Engineer: The binder covers a surface where proline-rich loops meet helices bearing arginines and other polar side chains. The target is a D-alanyl-D-alanine dipeptidase from Gemmatimonadota: MTSEWMMGAAAAIAFSACAPAVGTTAPAAAPPVTAPVGVPAVADRDGECALPAGTVLVDVRQADATIRSDVRYATANNFTGAVLPGYERPVALLRAEAAQALGRVQRRLRTDGVGLKVFDGYRPIRATQAMVNWAQRTGNQWVLDQGYVAGISGHNRAGTVDLTLVDLRTGGEVDMGTAYDTFSAAAHTANAAGTIAANRQRLVRAMAAEGFRNYDKEWWHFTLPGDFPPLDAPLRCFGG

The starting design is a 78-residue minibinder: MSKVEYYLNTPVSLTTKLYYILYYLKYDSKKMSKEDKKLLVDSAKKSLEENKDNKDFDKLMVETIKEKIKEFEEDLKK

In silico complex, binder last:
């Protein structure tokens, strides 16, 4: 195993201990993530990418590049079994204020050796309608009735994010007691004990410190309150 | 200009416009002025009538919009 890379990394990590702080300017603050996400030059043949004036969406990775993502609805690995309409790109987007707040959560968590993995951010209205259609078509109306899937979602307003904790050294997900999108009482945030409860509370406290509110039926689901229009622009429209 | 007027004037596809109409009629109608609600309903009725033979629309979306139009028109009688 190369001791040179380990020593080099330790010397760079000694930045936290001593040497880079003396002779090196602090890294520039992360670039503002408030910069508008441009509509791709060739993507809008169907007129789907136009946004209301003054609205922008920001990739969470631009708020902090160490945030991981696993955009489940861009894959068949979700409760409907199919890629949702509007998820042509596996990107997690939020309104600018929420993306910035999430970046601050990530930086706070990183001091503890953990970080965020985002499963979903902004969700086009067409995708939420597809969830409703799935529930009705397959006899799963109960997910709507019990508040696990909403026909009108804070995700459509780009202020709601689904996420978990990861160990930054390994990339492994922290044990939260259930998988993402487990629609049952076991996933209710308060329905945990011991280590699982501590893990959920770590996430809840970190998110709350930046203004996000947890949905009590879903340990992964958090919203930054704020006024933002609902959107239907598909994810292919964003990328910069 | 209200958010409703803004959306109705944004140059998007008919499909996207109908999803916006669905959202506002279903989700935000309690907070909307009667004038904004009427703008949504009138735009929806016009779009659906002009495309009544179009079978490509999401059927559940269209049915839900029609139901909300009916609710609005019944509320006008009160």
């Amino acid at each position: 195993m190369t001791s040179e890379w380990m020593m080099g990394a330790a010397a760079a990590i000694a930045f936290s201990a001593c040497a880079p702080a003396v002779g090196t300017t602090a890294p520039a603050a992360a670039p503002p993530v408030t910069a508008p996400v441009g509509v791709p030059a060739v993507a809008d043949r169907d007129g789907e990418c136009a946004l209301p004036a003054g609205t922008v969406l920001v990739d969470v990775r631009q708020a902090d590049a160490t945030i991981r993502s696993d955009v489940r609805y861009a894959t068949a690995n979700n409760f409907t079994g199919a890629v949702l309409p509007g998820y042509e790109r596996p990107v997690a987007l939020l309104r600018a204020e929420a993306a910035q707040a999430l970046g601050r959560v990530q930086r706070r968590l990183r001091t503890d050796g953990v970080g965020l993995k985002v499963f979903d951010g902004y969700r086009p209205i067409r995708a939420t309608q597809a969830m409703v259609n799935w529930a009705q078509r397959t006899g799963n109306q109960w997910v709507l009735d019990q508040g696990y899937v909403a026909g009108i979602s804070g995700h459509n307003r780009a202020g709601t994010v689904d996420l978990t904790l990861v160990d930054l050294r390994t990339g492994g997900e922290v044990d939260m007691g259930t998988a993402y999108d487990t629609f049952s009482a076991a996933a209710h945030t308060a329905n945990a004990a011991g280590t699982i409860a501590a893990n959920r509370q770590r996430l809840v406290r970190a998110m709350a410190a930046e203004g996000f509110r947890n949905y009590d039926k879903e340990w992964w689901h958090f919203t930054l309150p704020g006024d933002f229009p609902p959107l239907d622009a598909p994810l292919r429209c964003f990328g910069g | 200009m209200s958010k409703v007027e803004y959306y109705l004037n944004t140059p998007v596809s008919l499909t996207t416009k109908l999803y916006y109409i669905l959202y506002y009629l279903k989700y935000d109608s309690k907070k909307m002025s009667k004038e904004d609600k009427k703008l949504l309903v009138d735009s929806a009725k016009k779009s659906l009538e002009e495309n009544k033979d179009n079978k490509d629309f999401d059927k559940l979306m269209v049915e839900t919009i029609k139901e909300k139009i009916k609710e609005f028109e019944e509320d006008l009688k009160k």

How are its mutants judged?

Analyst: Each is compared with the template, the best design so far. All structures and shifts in binding are computed, and none is checked by experiment.

Engineer: What does Y23L do in the binder's second helix?

Analyst: It ranks worse. Y23 lies against the target's I125, I152, N156 and P230 and hydrogen-bonds to R157. The mutant has no reliable pose, but leucine lacks both the ring and the hydroxyl that seem to suit this partly greasy, partly polar site.

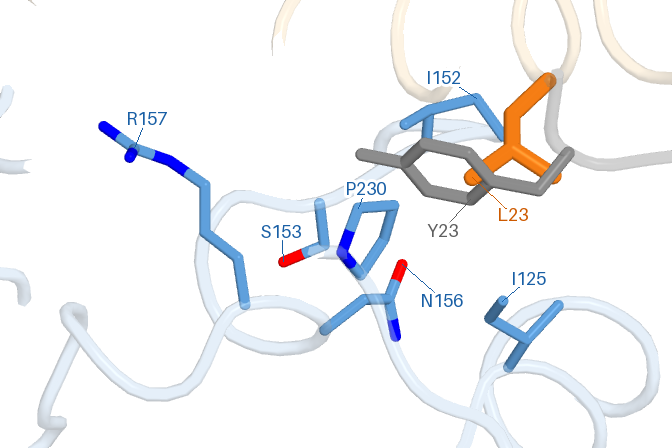
Y23L near target I125, I152, R157 and P230, with the old side chain gray, the new one orange and target residues blue. The close-ups each come from a single predicted structure, whose polar contacts are dashed; the discussion ignores those that don't recur across predictions.

Engineer: And Y19F with L22I, on the same helix?

Analyst: Predicted binding is weaker. Y19 rests on the target's I125, R126, Q129 and D232, and L22 on Q129. Both edits are conservative, yet the complex cannot be modelled confidently, and neither can be blamed alone.

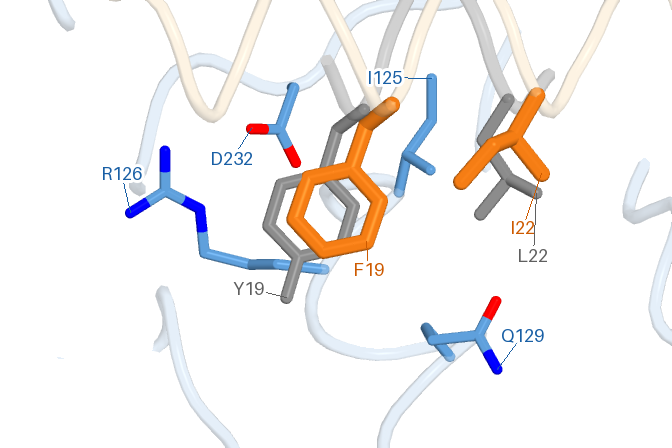
Y19F and L22I beside target I125, R126, Q129 and D232.

Engineer: What about K3E and Y6I in the first helix?

Analyst: This mutant ranks far better and becomes the template. K3 pairs with the target's D227 but sits near the like-charged R157, whereas E3 forms a salt bridge with R157, plausibly turning repulsion into attraction. I6 gives up the tyrosine's contacts with target P52 and A53. The binder also shifts, its D58 pairing with target R137, so the gain may have several sources.

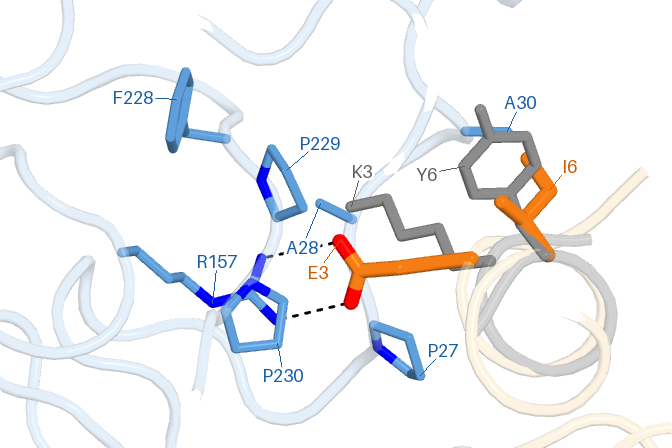
K3E and Y6I, with the old binder laid onto the new pose, near target R157, P229 and P230.

Engineer: How does neighboring V4F fare?

Analyst: It ranks worse. Neither side chain holds a steady target contact. The pose moves and binder D58 loses its salt bridge to R137, so the cost may be indirect.

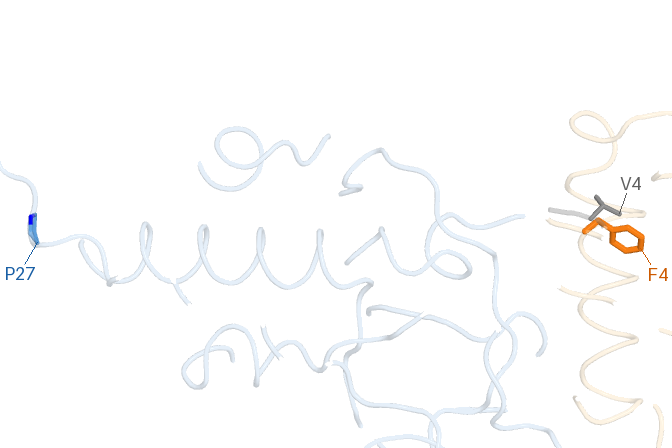
V4F with target P27.

Engineer: What happens with T16F, in the second helix?

Analyst: Predicted binding is far weaker. T16 hydrogen-bonds to the target's R126 and D232. The mutant's placement is uncertain, but a bulky ring cannot make those bonds and probably fits poorly among the charges.

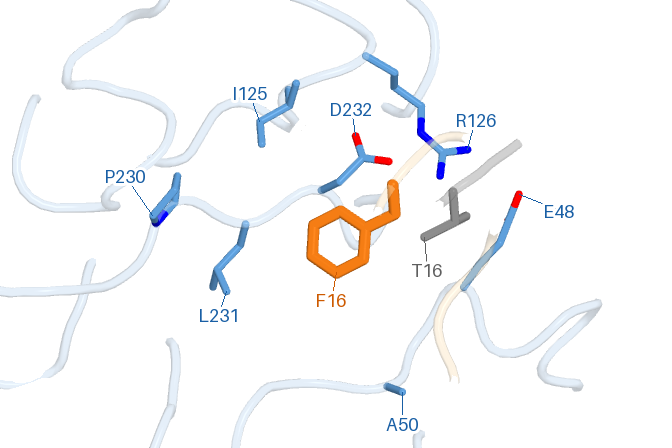
T16F among target E48, R126, L231 and D232.

Engineer: Suppose Y23L comes with L60S, in the fourth helix?

Analyst: That ranks far worse, with no dependable pose. L60 only grazes target Q136, while Y23 has broad contacts. The earlier Y23L result points toward the tyrosine, though L60S may add to the loss.

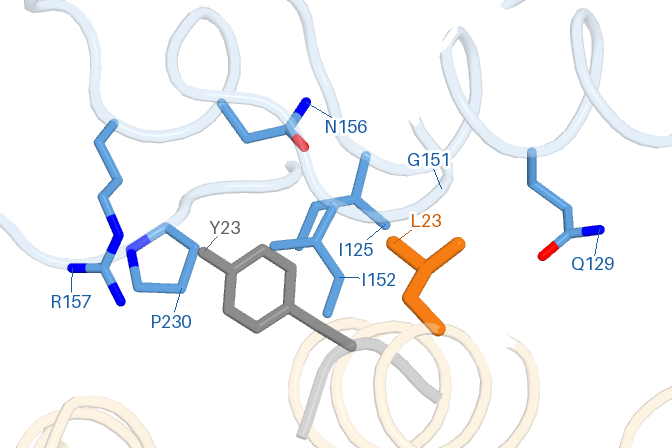
Y23L beside target I125, I152, N156, R157 and P230.

Engineer: And T10M, in the loop after the first helix, with K26Q in the second helix?

Analyst: Predicted binding is stronger, and both edits enter the template. T10 has no steady partner, but methionine's longer, nonpolar side chain reaches the target's A50, L51 and P52. Q26 keeps the lysine's packing against target G151 and I152, and hydrogen-bonds to the G151 backbone in place of Q129. Either edit, or the accompanying shift in pose, could be responsible.

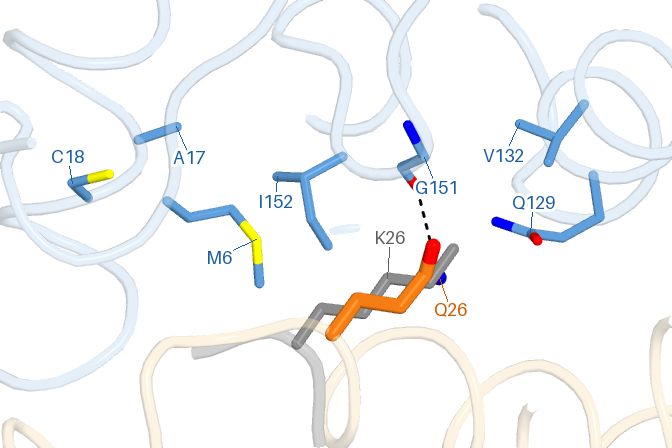
K26Q near target Q129, G151 and I152.

Engineer: What about T16A with D28I, in the loop after the second helix?

Analyst: The pair ranks far worse and cannot be placed reliably. Alanine cannot keep T16's hydrogen bond to target R126. D28 has no lasting contact in this template, although a greasy replacement might disturb its loop.

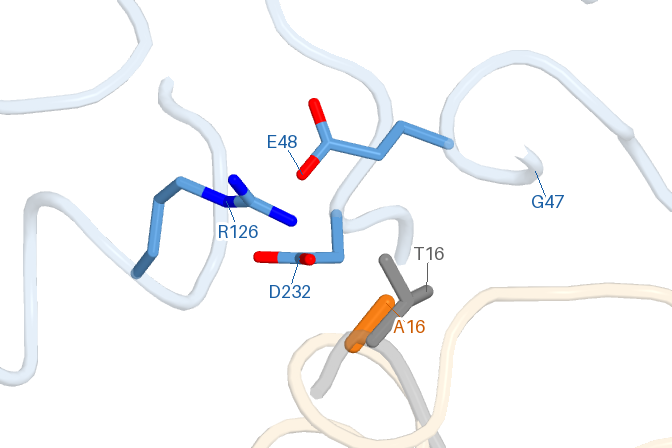
T16A, laid onto the earlier design's pose, near target R126 and D232.

Engineer: What does I6Y, restoring the starting residue, do?

Analyst: It ranks better and is carried forward. I6 has no stable contact, while Y6 settles against target P52 in a shifted pose; aromatic rings often stack well on proline. This suggests that K3E drives the gain in the earlier pair.

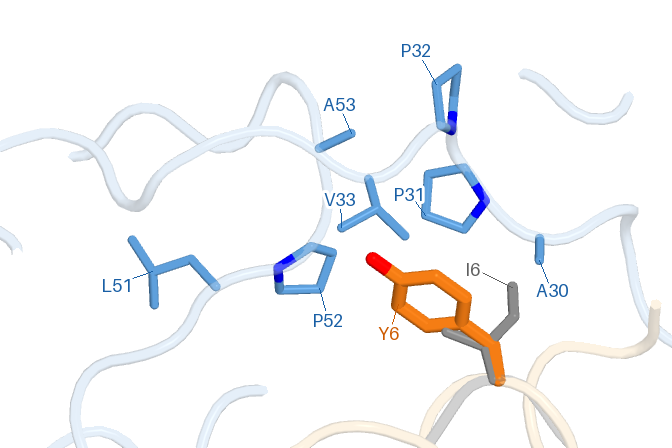
I6Y, with the old binder laid onto the new pose, near target L51, P52 and A53.

Engineer: How about L22Q and Y24W in the second helix?

Analyst: The ranking is about the same, so the template stays. Q22 adds a hydrogen bond to target Q129, and W24 covers target P230 more fully than Y24 does. Binder Q26 loses its own bond to Q129, which may offset those gains.

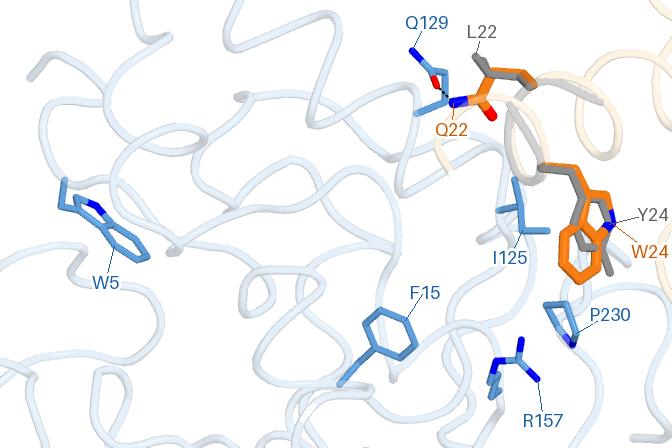
Y24W and L22Q with target Q129, R157 and P230.

Engineer: And Y6F?

Analyst: Predicted binding is much weaker, and no trustworthy pose emerges. Only the hydroxyl is removed, and phenylalanine could in principle still lie on target P52. The contacts do not explain this result.

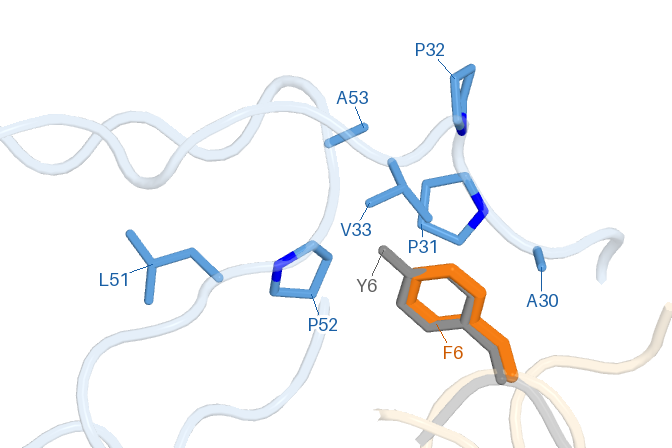
Y6F, laid onto the earlier design's pose, near target P32 and P52.

Engineer: What comes of Y19R with L22Y?

Analyst: It ranks far worse. R19 gains a salt bridge to target D232 but brings positive charge close to R126, while Y22 still rests on Q129. The binder shifts, losing hydrogen bonds from its S13, T16 and Q26. Repulsion or the added bulk at position 22 may be the cause.

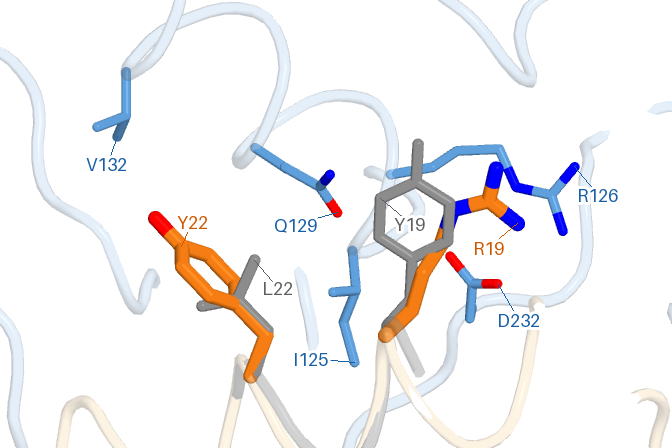
Y19R and L22Y beside target R126, Q129 and D232.

Engineer: And Y6T with M61K, in the fourth helix?

Analyst: Far weaker binding is predicted. T6 loses the contact with target P52, and K61 only brushes N133, where methionine packs. Binder L60 also leaves target R137, so packing thins in two separate regions.

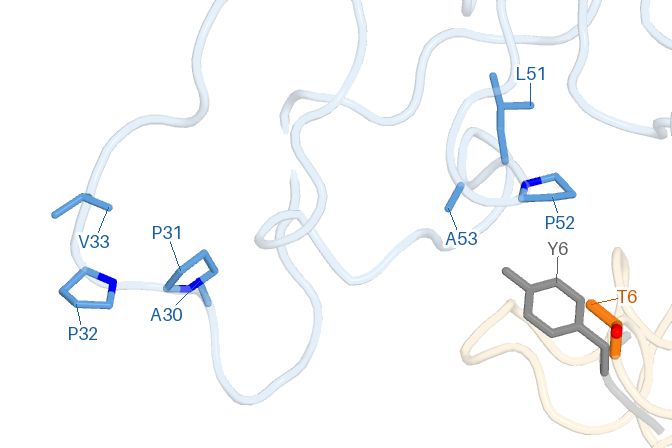
Y6T near target L51, P52 and A53.

Engineer: What about Q26G with D36V, in the third helix?

Analyst: This mutant ranks far worse, its pose unresolved. Glycine removes a side chain that hydrogen-bonds to the target's Q129 and G151 backbone, and it may loosen the helix. D36 makes no steady target contact, but valine there could affect the fold.

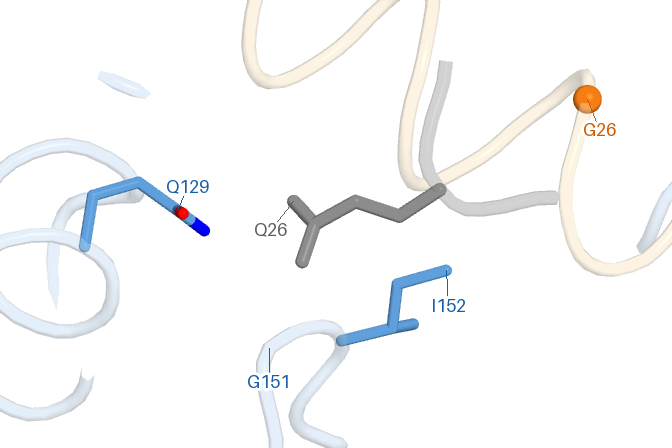
Q26G, laid onto the earlier design's pose, with target Q129, G151 and I152.

Engineer: How does Y23V do alongside L60S?

Analyst: It ranks much worse. In a shifted pose, V23 reaches only target I125, losing I152, P230 and the bond to R157. S60 trades packing on target Q136 and R137 for a hydrogen bond to Q136. Both smaller side chains probably cover too little surface.

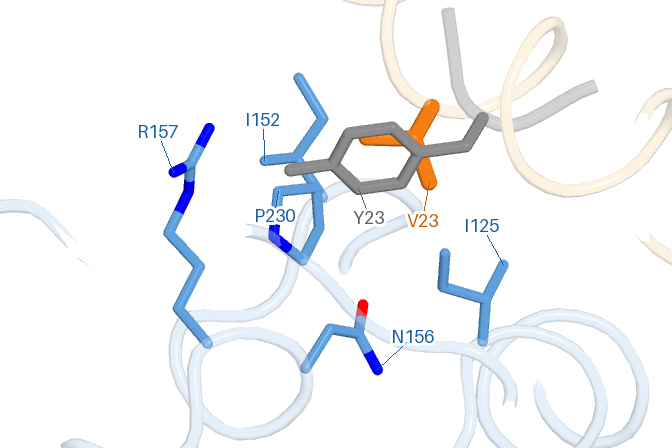
Y23V among target I125, I152, R157 and P230.

Engineer: And Y7E, in the first helix, with L22K?

Analyst: Predicted binding is far weaker. Y7 touches the target's P52 and P230 and hydrogen-bonds to the P230 backbone, while L22 leans on Q129. Charged replacements presumably pack poorly here, though there is no reliable model to show it.

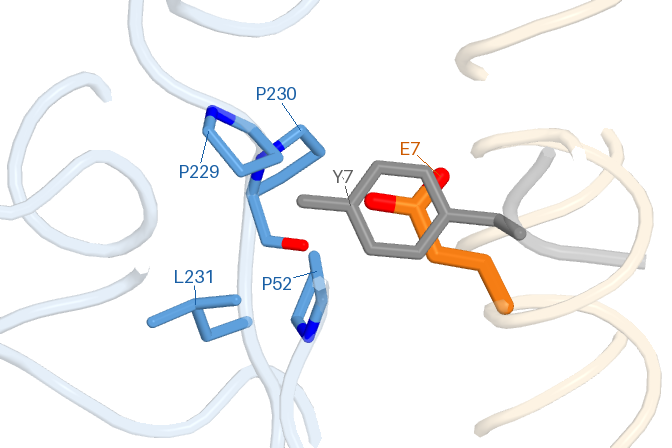
Y7E near target P52, P229, P230 and L231.

Engineer: What about E3M with the loop edit P11K?

Analyst: That ranks far worse, with the binder's position uncertain. In this template E3 only skims target R157 and P230, and P11 skims G47, so direct contacts explain little. Lost charge attraction or a floppier loop might contribute.

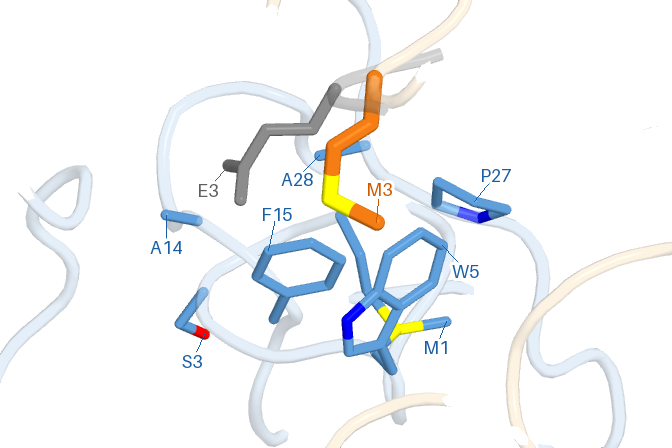
E3M, laid onto the earlier design's pose, near target W5, F15 and P27.

Engineer: And K59P, in the fourth helix?

Analyst: Predicted binding is essentially unchanged, and the edit is not kept. Neither residue steadily touches the target. As the pose shifts, binder D58 gains packing on N133 and Q26 loses its bond to Q129, perhaps an even trade.

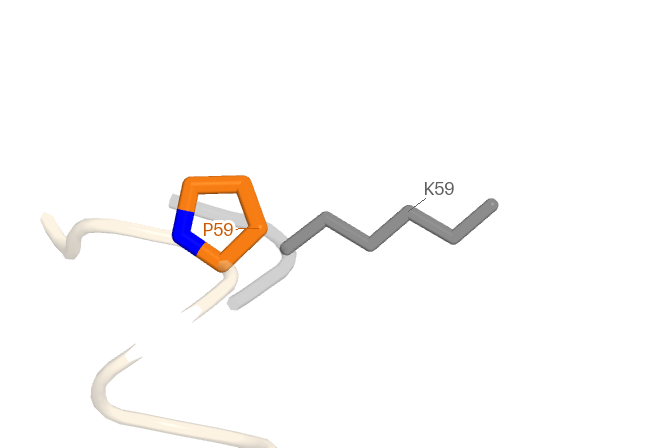
K59P, with no target residue close enough to draw.

Engineer: Which design is best overall?

Analyst: The one carrying K3E, T10M and K26Q, with Y6 restored, which ranks far better than the start and has a confidently predicted interface: MSEVEYYLNMPVSLTTKLYYILYYLQYDSKKMSKEDKKLLVDSAKKSLEENKDNKDFDKLMVETIKEKIKEFEEDLKK

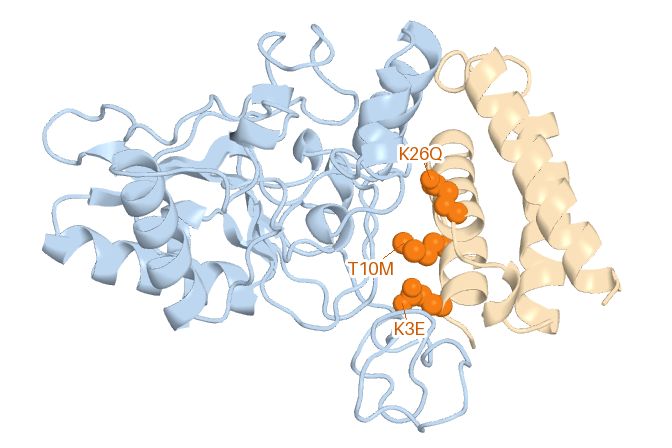
The final complex, with the target pale blue, the binder pale orange and side chains that differ from the start as orange spheres.

Engineer: So what does this target want from a binder?

Analyst: The predictions favor tyrosines at binder positions 6 and 7 against the target's prolines, with M10 alongside. Y19, Y20 and Y23 cover the patch around target I125 and D232, and Y23 and Y27 hydrogen-bond to target R157. Small, polar T16 suits target R126, and the Q26 amide suits Q129 and G151. Binder L22, L60 and M61 supply nonpolar packing along the target's helix, and position 3 appears to prefer an acid.

The predictions disfavor aliphatic replacements for Y23, and phenylalanine at 4, 6 or 16. Less certainly, since those edits come in pairs, they argue against positive charge near the target's R126 or R157, charged residues at packing positions, and stripping the polar side chains from 16 or 26.